A phenylalanine sits on a helix of the target, a DUF5615 domain-containing protein, in a site where valines and leucines mingle with charged side chains. Facing it is a 64-residue minibinder.

The target sequence: MSQPKIRFYLDENMDPKISEQLRRRGLDALSARDVGLLNVADGVQLRFAAAHGRVLCSKDSDFADPANWVVKHDGIAYFPDRSVSIGYAINALLELYRKETAENLKNSLRYL

The starting binder: QSVEEIRKEIARLYSYKNAAEARERAREIVAKVHGVDISKEEKDDLIFMIMSAVLEAREREQQQ

Modelled complex:
């Protein structure tokens, strides 16, 4: 009865401690800083998340505009408050993980 | 340093079995990418491929 679980990819502007703490809780989460994909165009970050079956987590409002979705993707988790705390972000992503399936997030945007 | 040589180094990176070694080697290749006279878009595409190799090595380790 298992559904594919959400896998996360955090944009380079998200604190890497967020992905670290999600991993400690057993979730599959990586950040651009963990991988080393830094200083690249926003479209490259979305392409990378999509190529690896991951929800892109970002504070960048460009991702909240579907006109900027350069590829079909596995979801965008957007934080409109750029000063979002590490704790808030962790809890919001854990909530998303519990409430949503990977399928439901395909080509979709969630405001967190 | 030529783009063709860099592409060969990237292709070899996909054969690495140790994620830490792949990431260390990837850093070296990224430095070479920055040293060639090509467009930002072309550099981004090469870096994309480099980091895909690193992530694949990491995922292979997780499947052990």
């Amino acid at each position: 009865m298992s559904q594919p679980k959400i896998r996360f990819y955090l944009d380079e502007n998200m604190d890497p401690k967020i992905s670290e703490q999600l991993r400690r809780r057993g979730l599959d989460a990586l950040s651009a800083r963990d991988v080393g994909l830094l200083n690249v165009a926003d479209g490259v970050q979305l392409r990378f998340a999509a190529a690896h079956g991951r929800v892109l987590c970002s504070k960048d409002s460009d991702f909240a505009d579907p006109a900027n979705w350069v590829v079909k993707h596995d979801g965008i988790a957007y934080f409109p408050d750029r000063s979002v705390s590490i704790g808030y972000a962790i809890n919001a992503l854990l909530e998303l993980y519990r409430k949503e399936t990977a399928e439901n997030l395909k080509n979709s945007l969630r405001y967190l | 340093q030529s783009v063709e040589e860099i592409r060969k180094e990237i292709a070899r990176l996909y054969s690495y079995k140790n994620a830490a070694e792949a990431r260390e080697r990837a850093r070296e290749i990224v430095a070479k990418v920055h040293g060639v006279d090509i467009s930002k878009e072309e550099k981004d595409d090469l870096i994309f491929m480099i980091m895909s190799a690193v992530l694949e090595a990491r995922e292979r380790e997780q499947q052990q």

Every verdict on binding here comes from a prediction, and the structures too are computed rather than measured.

At the start, the binder engages through helix 3. Its F48 lies against target V44, R47 and F48, its M51 against target V35, G36, L37 and F48, and its L55 against target L30, F48 and H52. Among the polar contacts, binder D45 forms a salt bridge with target R47, and binder S52 hydrogen-bonds to target H52.

## Trial 1: A hydroxyl at 48

Is binding preserved when the binder carries F48Y? No, it is predicted to fall. Binder F48 rests on target V44, R47 and F48, and tyrosine keeps only the last two. Its hydroxyl may be awkward on this largely nonpolar patch.

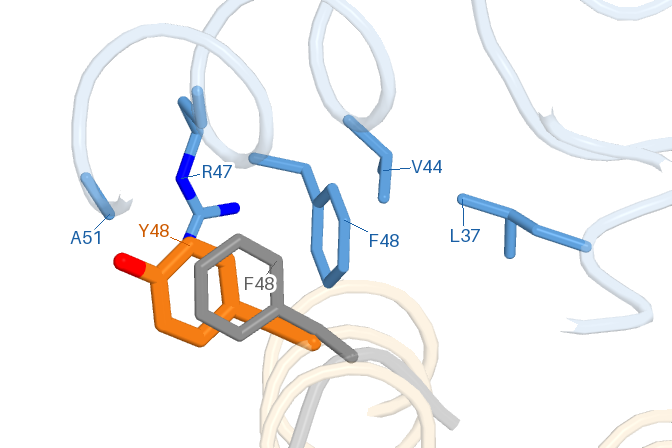
F48Y near target V44, R47 and F48, with the old side chain gray, the new one orange and target residues blue. These views use one predicted model apiece and draw its polar contacts as dashes; the text counts only contacts that most of the models share.

## Trial 2: Two aromatic rings

Is F48Y/L55F a better binder, a worse one, or equivalent? A far worse one, by prediction. Binder L55 had nestled against target L30, F48 and H52, but this variant cannot be placed reliably, so there are no new contacts to read. Since F48Y alone costs less, the bulkier ring at 55 probably adds to the harm.

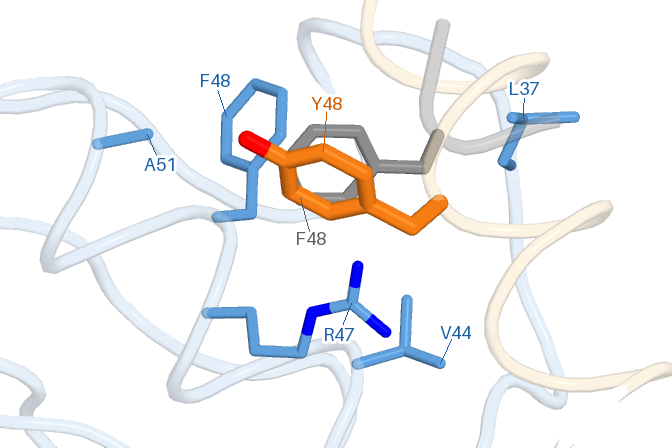
F48Y among target L37, V44, R47, F48 and A51.

## Trial 3: Positions 47 and 52

Does I47V/S52R hold the target more tightly? Seemingly not; its modelled grip loosens. Binder V47 settles on target V40, which isoleucine only grazed, but arginine gives up serine's hydrogen bond to target H52. Despite some gains elsewhere, binder D44 also loses target V40 and A41, and binder F48 leaves target V44. Either substitution could be responsible.

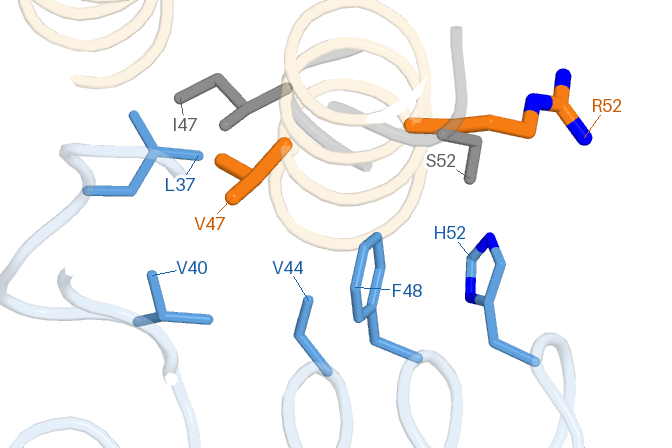
I47V/S52R with target L37, V40, F48 and H52.

## Trial 4: Glycine at 51

Would you say M51G makes a better or a worse binder? A better one, as computed. Methionine lay across target V35, G36, L37 and F48, a surface glycine hardly reaches. Yet binder I47 now meets target V40, binder V54 meets target V35, and binder F48 trades target V44 for A51. Removing the side chain may let the helix sit closer. M51G becomes the running best.

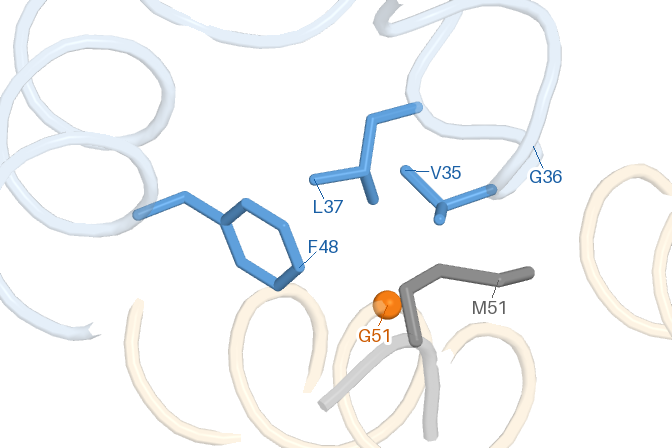
M51G facing target V35, G36, L37 and F48.

## Trial 5: Positions 51 and 58

True or false: relative to the running best, G51H/R58V favors binding? False; it is predicted to disfavor binding strongly. Histidine hydrogen-bonds to the backbone of target V35 and touches G36, L37 and F48, but binder I47 loses target V40. Valine keeps target L30 while giving up arginine's salt bridge to target D34. Renewed bulk at 51 may prop the helix away, though the two effects cannot be separated.

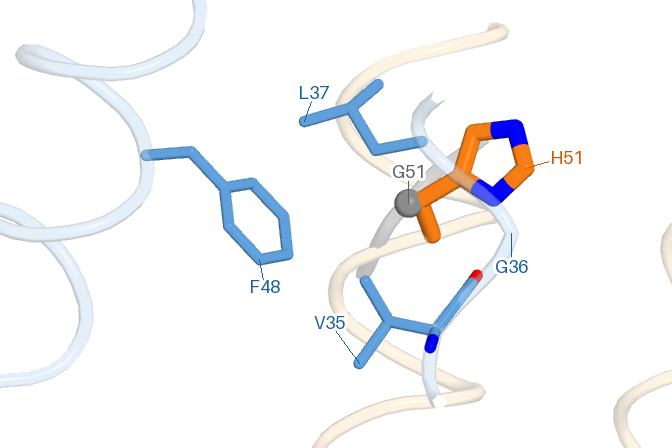
G51H beside target V35, G36, L37 and F48.

## Trial 6: Histidine on helix 2

Would A19H be preferred over the running best? Yes, it is expected to bind better. Alanine had no steady contact, whereas histidine leans on target D34 and hydrogen-bonds to its backbone. Binder R58 stops packing there, but the new foothold for helix 2 apparently outweighs that loss. A19H is carried forward with M51G.

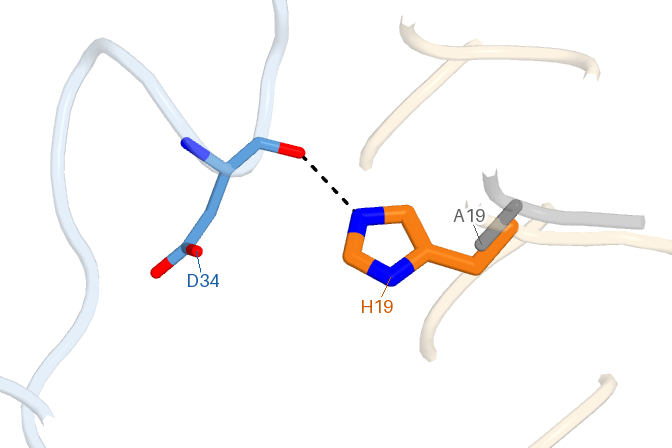
A19H next to target D34.

## Trial 7: An amide at 54

Is binding preserved in the V54N variant? No, predicted binding drops sharply. Like valine, asparagine touches target V35, and it adds hydrogen bonds to the backbone of target D34 and V35. An amide must shed water to enter an interface, and these bonds may not repay that cost.

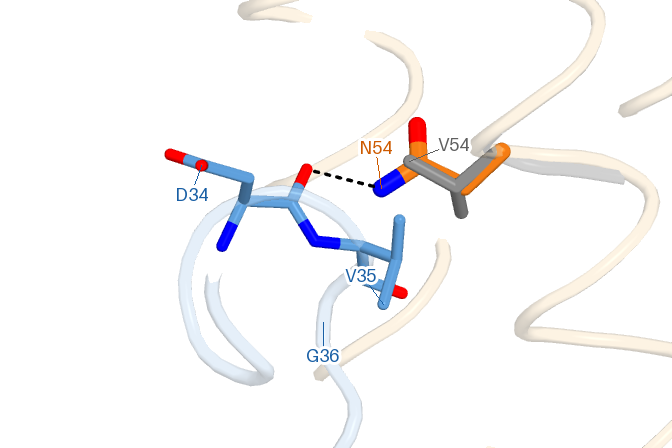
V54N with target D34, V35 and G36.

## Trial 8: Methionine at 58

How does R58M rate: better, worse, or equivalent? Equivalent, in the prediction. Both side chains rest on target L30, and methionine removes a positive charge from beside target R23. That repulsion seems to matter little, and the running best keeps its arginine.

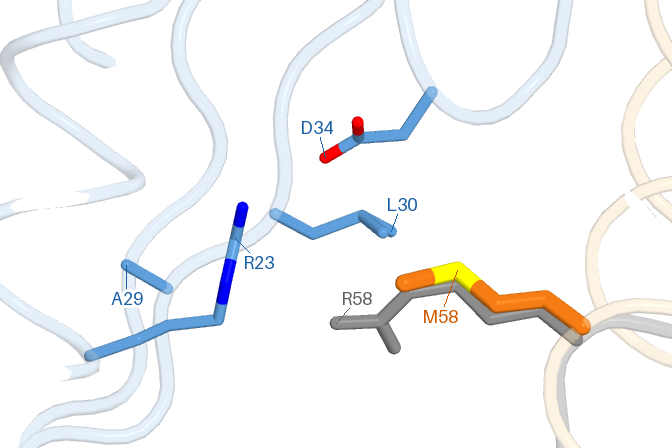
R58M near target R23, L30 and D34.

## Trial 9: Proline and aspartate

Does R27P/S52D hold on more tightly? Seemingly not; its computed grip stays similar. Proline keeps arginine's contact with target L38 and adds target G36, which binder A26 now meets too. Aspartate hydrogen-bonds to target H52, which serine only brushes in the running best. Proline's strain on a helix might offset these gains. Neither substitution is kept.

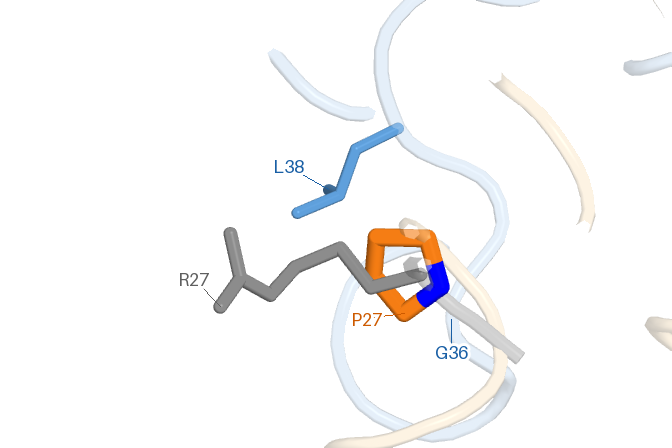
R27P beside target G36 and L38.

## Trial 10: Leucine at 44

Can you judge whether D44L makes a better or a worse binder? A much worse one, as modelled. Aspartate and leucine both lie against target V44, so the contacts do not explain the drop.

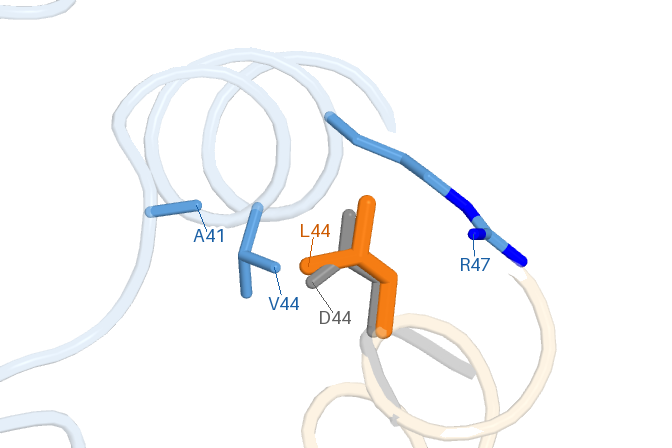
D44L with target A41, V44 and R47.

## Trial 11: Two aliphatic side chains

True or false: R23L/F48V favors binding over the running best? True, by prediction. Binder position 23 moves from target D34 to V35, a natural partner for leucine. Binder V48 gives up the ring's contacts with target R47 and A51, keeps target F48 and picks up target V44. Binder I47 also reaches target V44, and binder S52 regains its hydrogen bond to target H52, while binder H34 loses one to target N39. Smaller nonpolar side chains may seat the helices better, but neither earns the credit alone. Both join the running best.

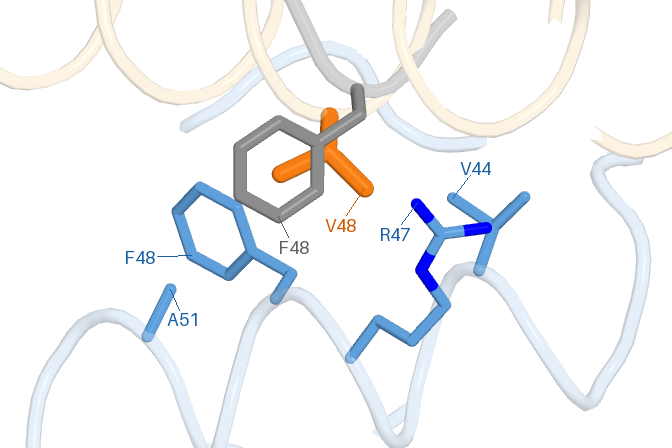
F48V among target V44, R47, F48 and A51.

## Trial 12: A ring at 58

Would R58F be preferred for engaging the target? No; neither it nor the running best is predicted to bind better. Phenylalanine keeps target L30, removes the charge near target R23, and spreads over target R23 and D34. These contacts may be too exposed to count for much, and R58 stays.

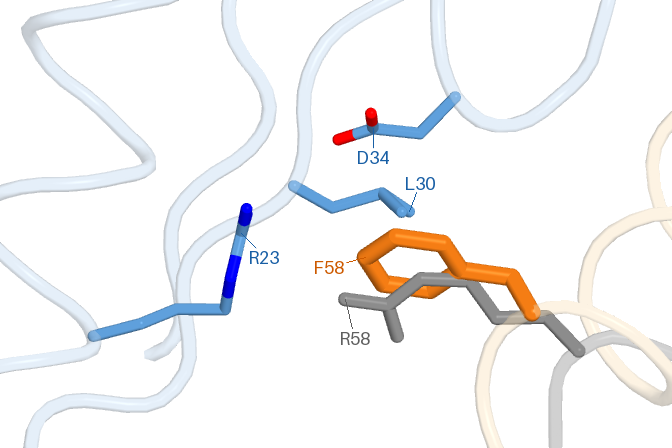
R58F against target R23, L30 and D34.

## Trial 13: Asparagine in a new setting

With R23L/F48V in place, is binding preserved under V54N? No, it is reduced in the model. Asparagine retains valine's contact with target V35 and hydrogen-bonds to its backbone, but binder I47 slips off target V40. Losses in two backgrounds suggest that this spot prefers a nonpolar side chain.

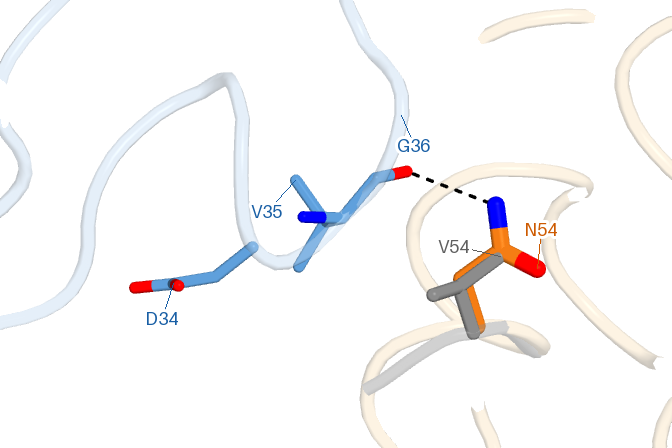
V54N alongside target D34, V35 and G36.

## Trial 14: Positions 12 and 58

Is R12G/R58F better, worse, or equivalent? Equivalent in computed binding. Binder position 12, on helix 1, has no lasting target contact with either residue. At 58, phenylalanine exchanges target L30 for packing on target R23 and D34, again suggesting a tolerant position. The running best stands.

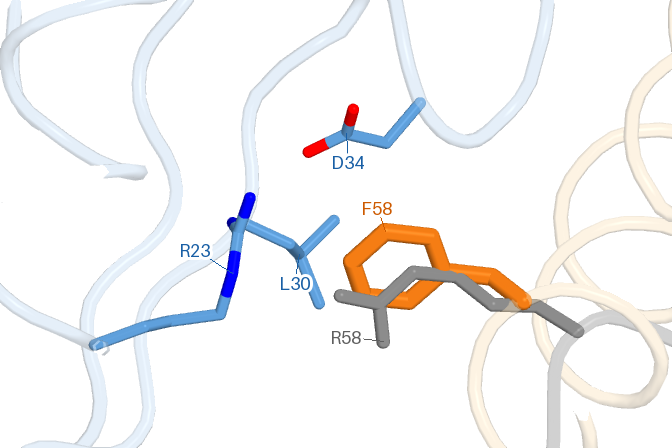
R58F with target R23, L30 and D34.

## Trial 15: Valine at 44

Does D44V tighten the hold on the target? Seemingly not; the predicted grip is similar, so D44 stays. Valine keeps aspartate's contact with target V44 and adds target R47. The negative charge thus looks dispensable here, and leucine's earlier cost may reflect its shape or the different background.

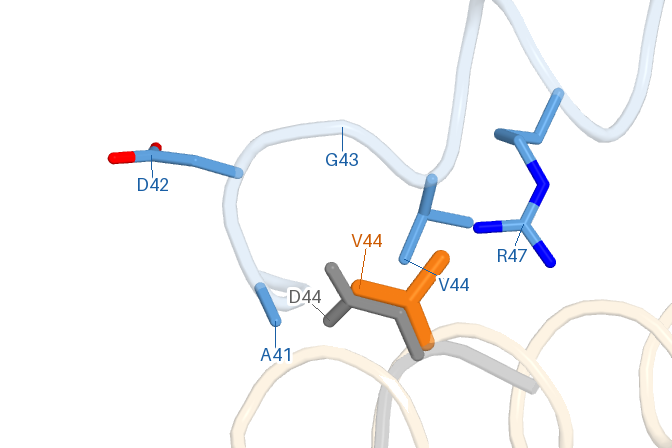
D44V near target A41, V44 and R47.

## Trial 16: A charge at 55

Would you expect L55E to give a better or a worse binder? A worse one, the prediction says. Leucine spans target L30, V35 and H52, while glutamate retains only L30. A carboxylate is probably a poor match for this mostly nonpolar surface, and L55 stays.

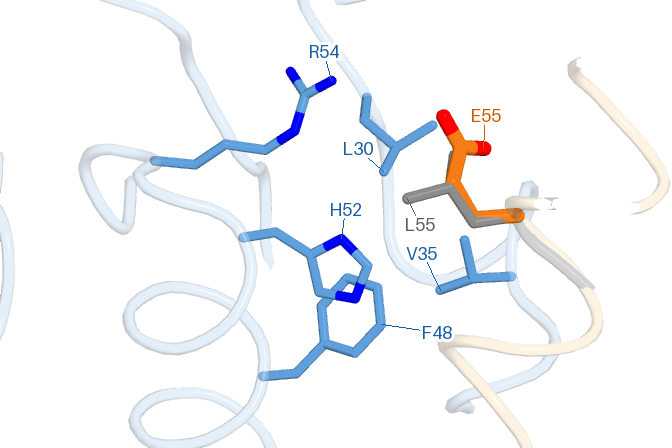
L55E facing target L30, V35, F48 and H52.

## What the target wants

The overall best design carries A19H/R23L/F48V/M51G and is predicted to bind far better than the start, with a confidently modelled interface.

Its sequence: QSVEEIRKEIARLYSYKNHAEALERAREIVAKVHGVDISKEEKDDLIVMIGSAVLEAREREQQQ

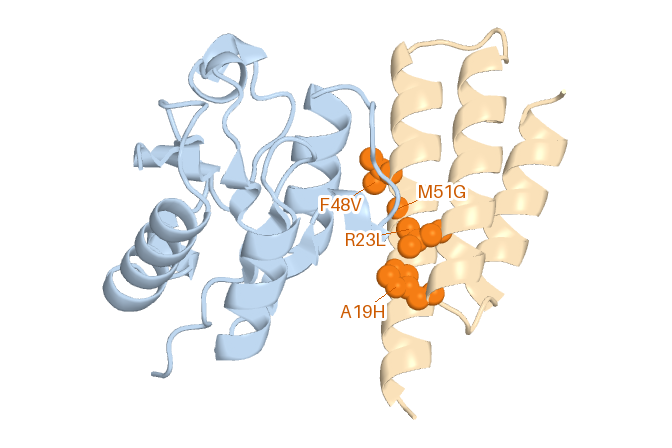
The final complex, with the target pale blue, the binder pale orange and the side chains that differ from the start as orange spheres.

The predictions favor a binder face of modest aliphatic side chains. Binder I47 and V48 together cover target V40, V44 and F48, binder L23 and V54 meet target V35, and binder L55 spans target L30, V35 and H52. In their midst, position 51 does best as glycine among the residues tried, probably because it leaves room for the target's loop.

Around this face, the favored design makes a few polar links: binder H19 to the backbone of target D34, binder S52 to target H52, and binder D45 to target R47, although only the histidine's benefit is tested alone. Binder position 58 accepts arginine, methionine or phenylalanine, and 44 accepts aspartate or valine.

The predictions argue against tyrosine at binder position 48, asparagine at 54, glutamate at 55 and, in the one background tried, leucine at 44. Paired substitutions also cast doubt on histidine at 51, arginine at 52 and phenylalanine at 55. Where this target is nonpolar, the predictions favor a snug fit over added bulk or an extra hydrogen bond.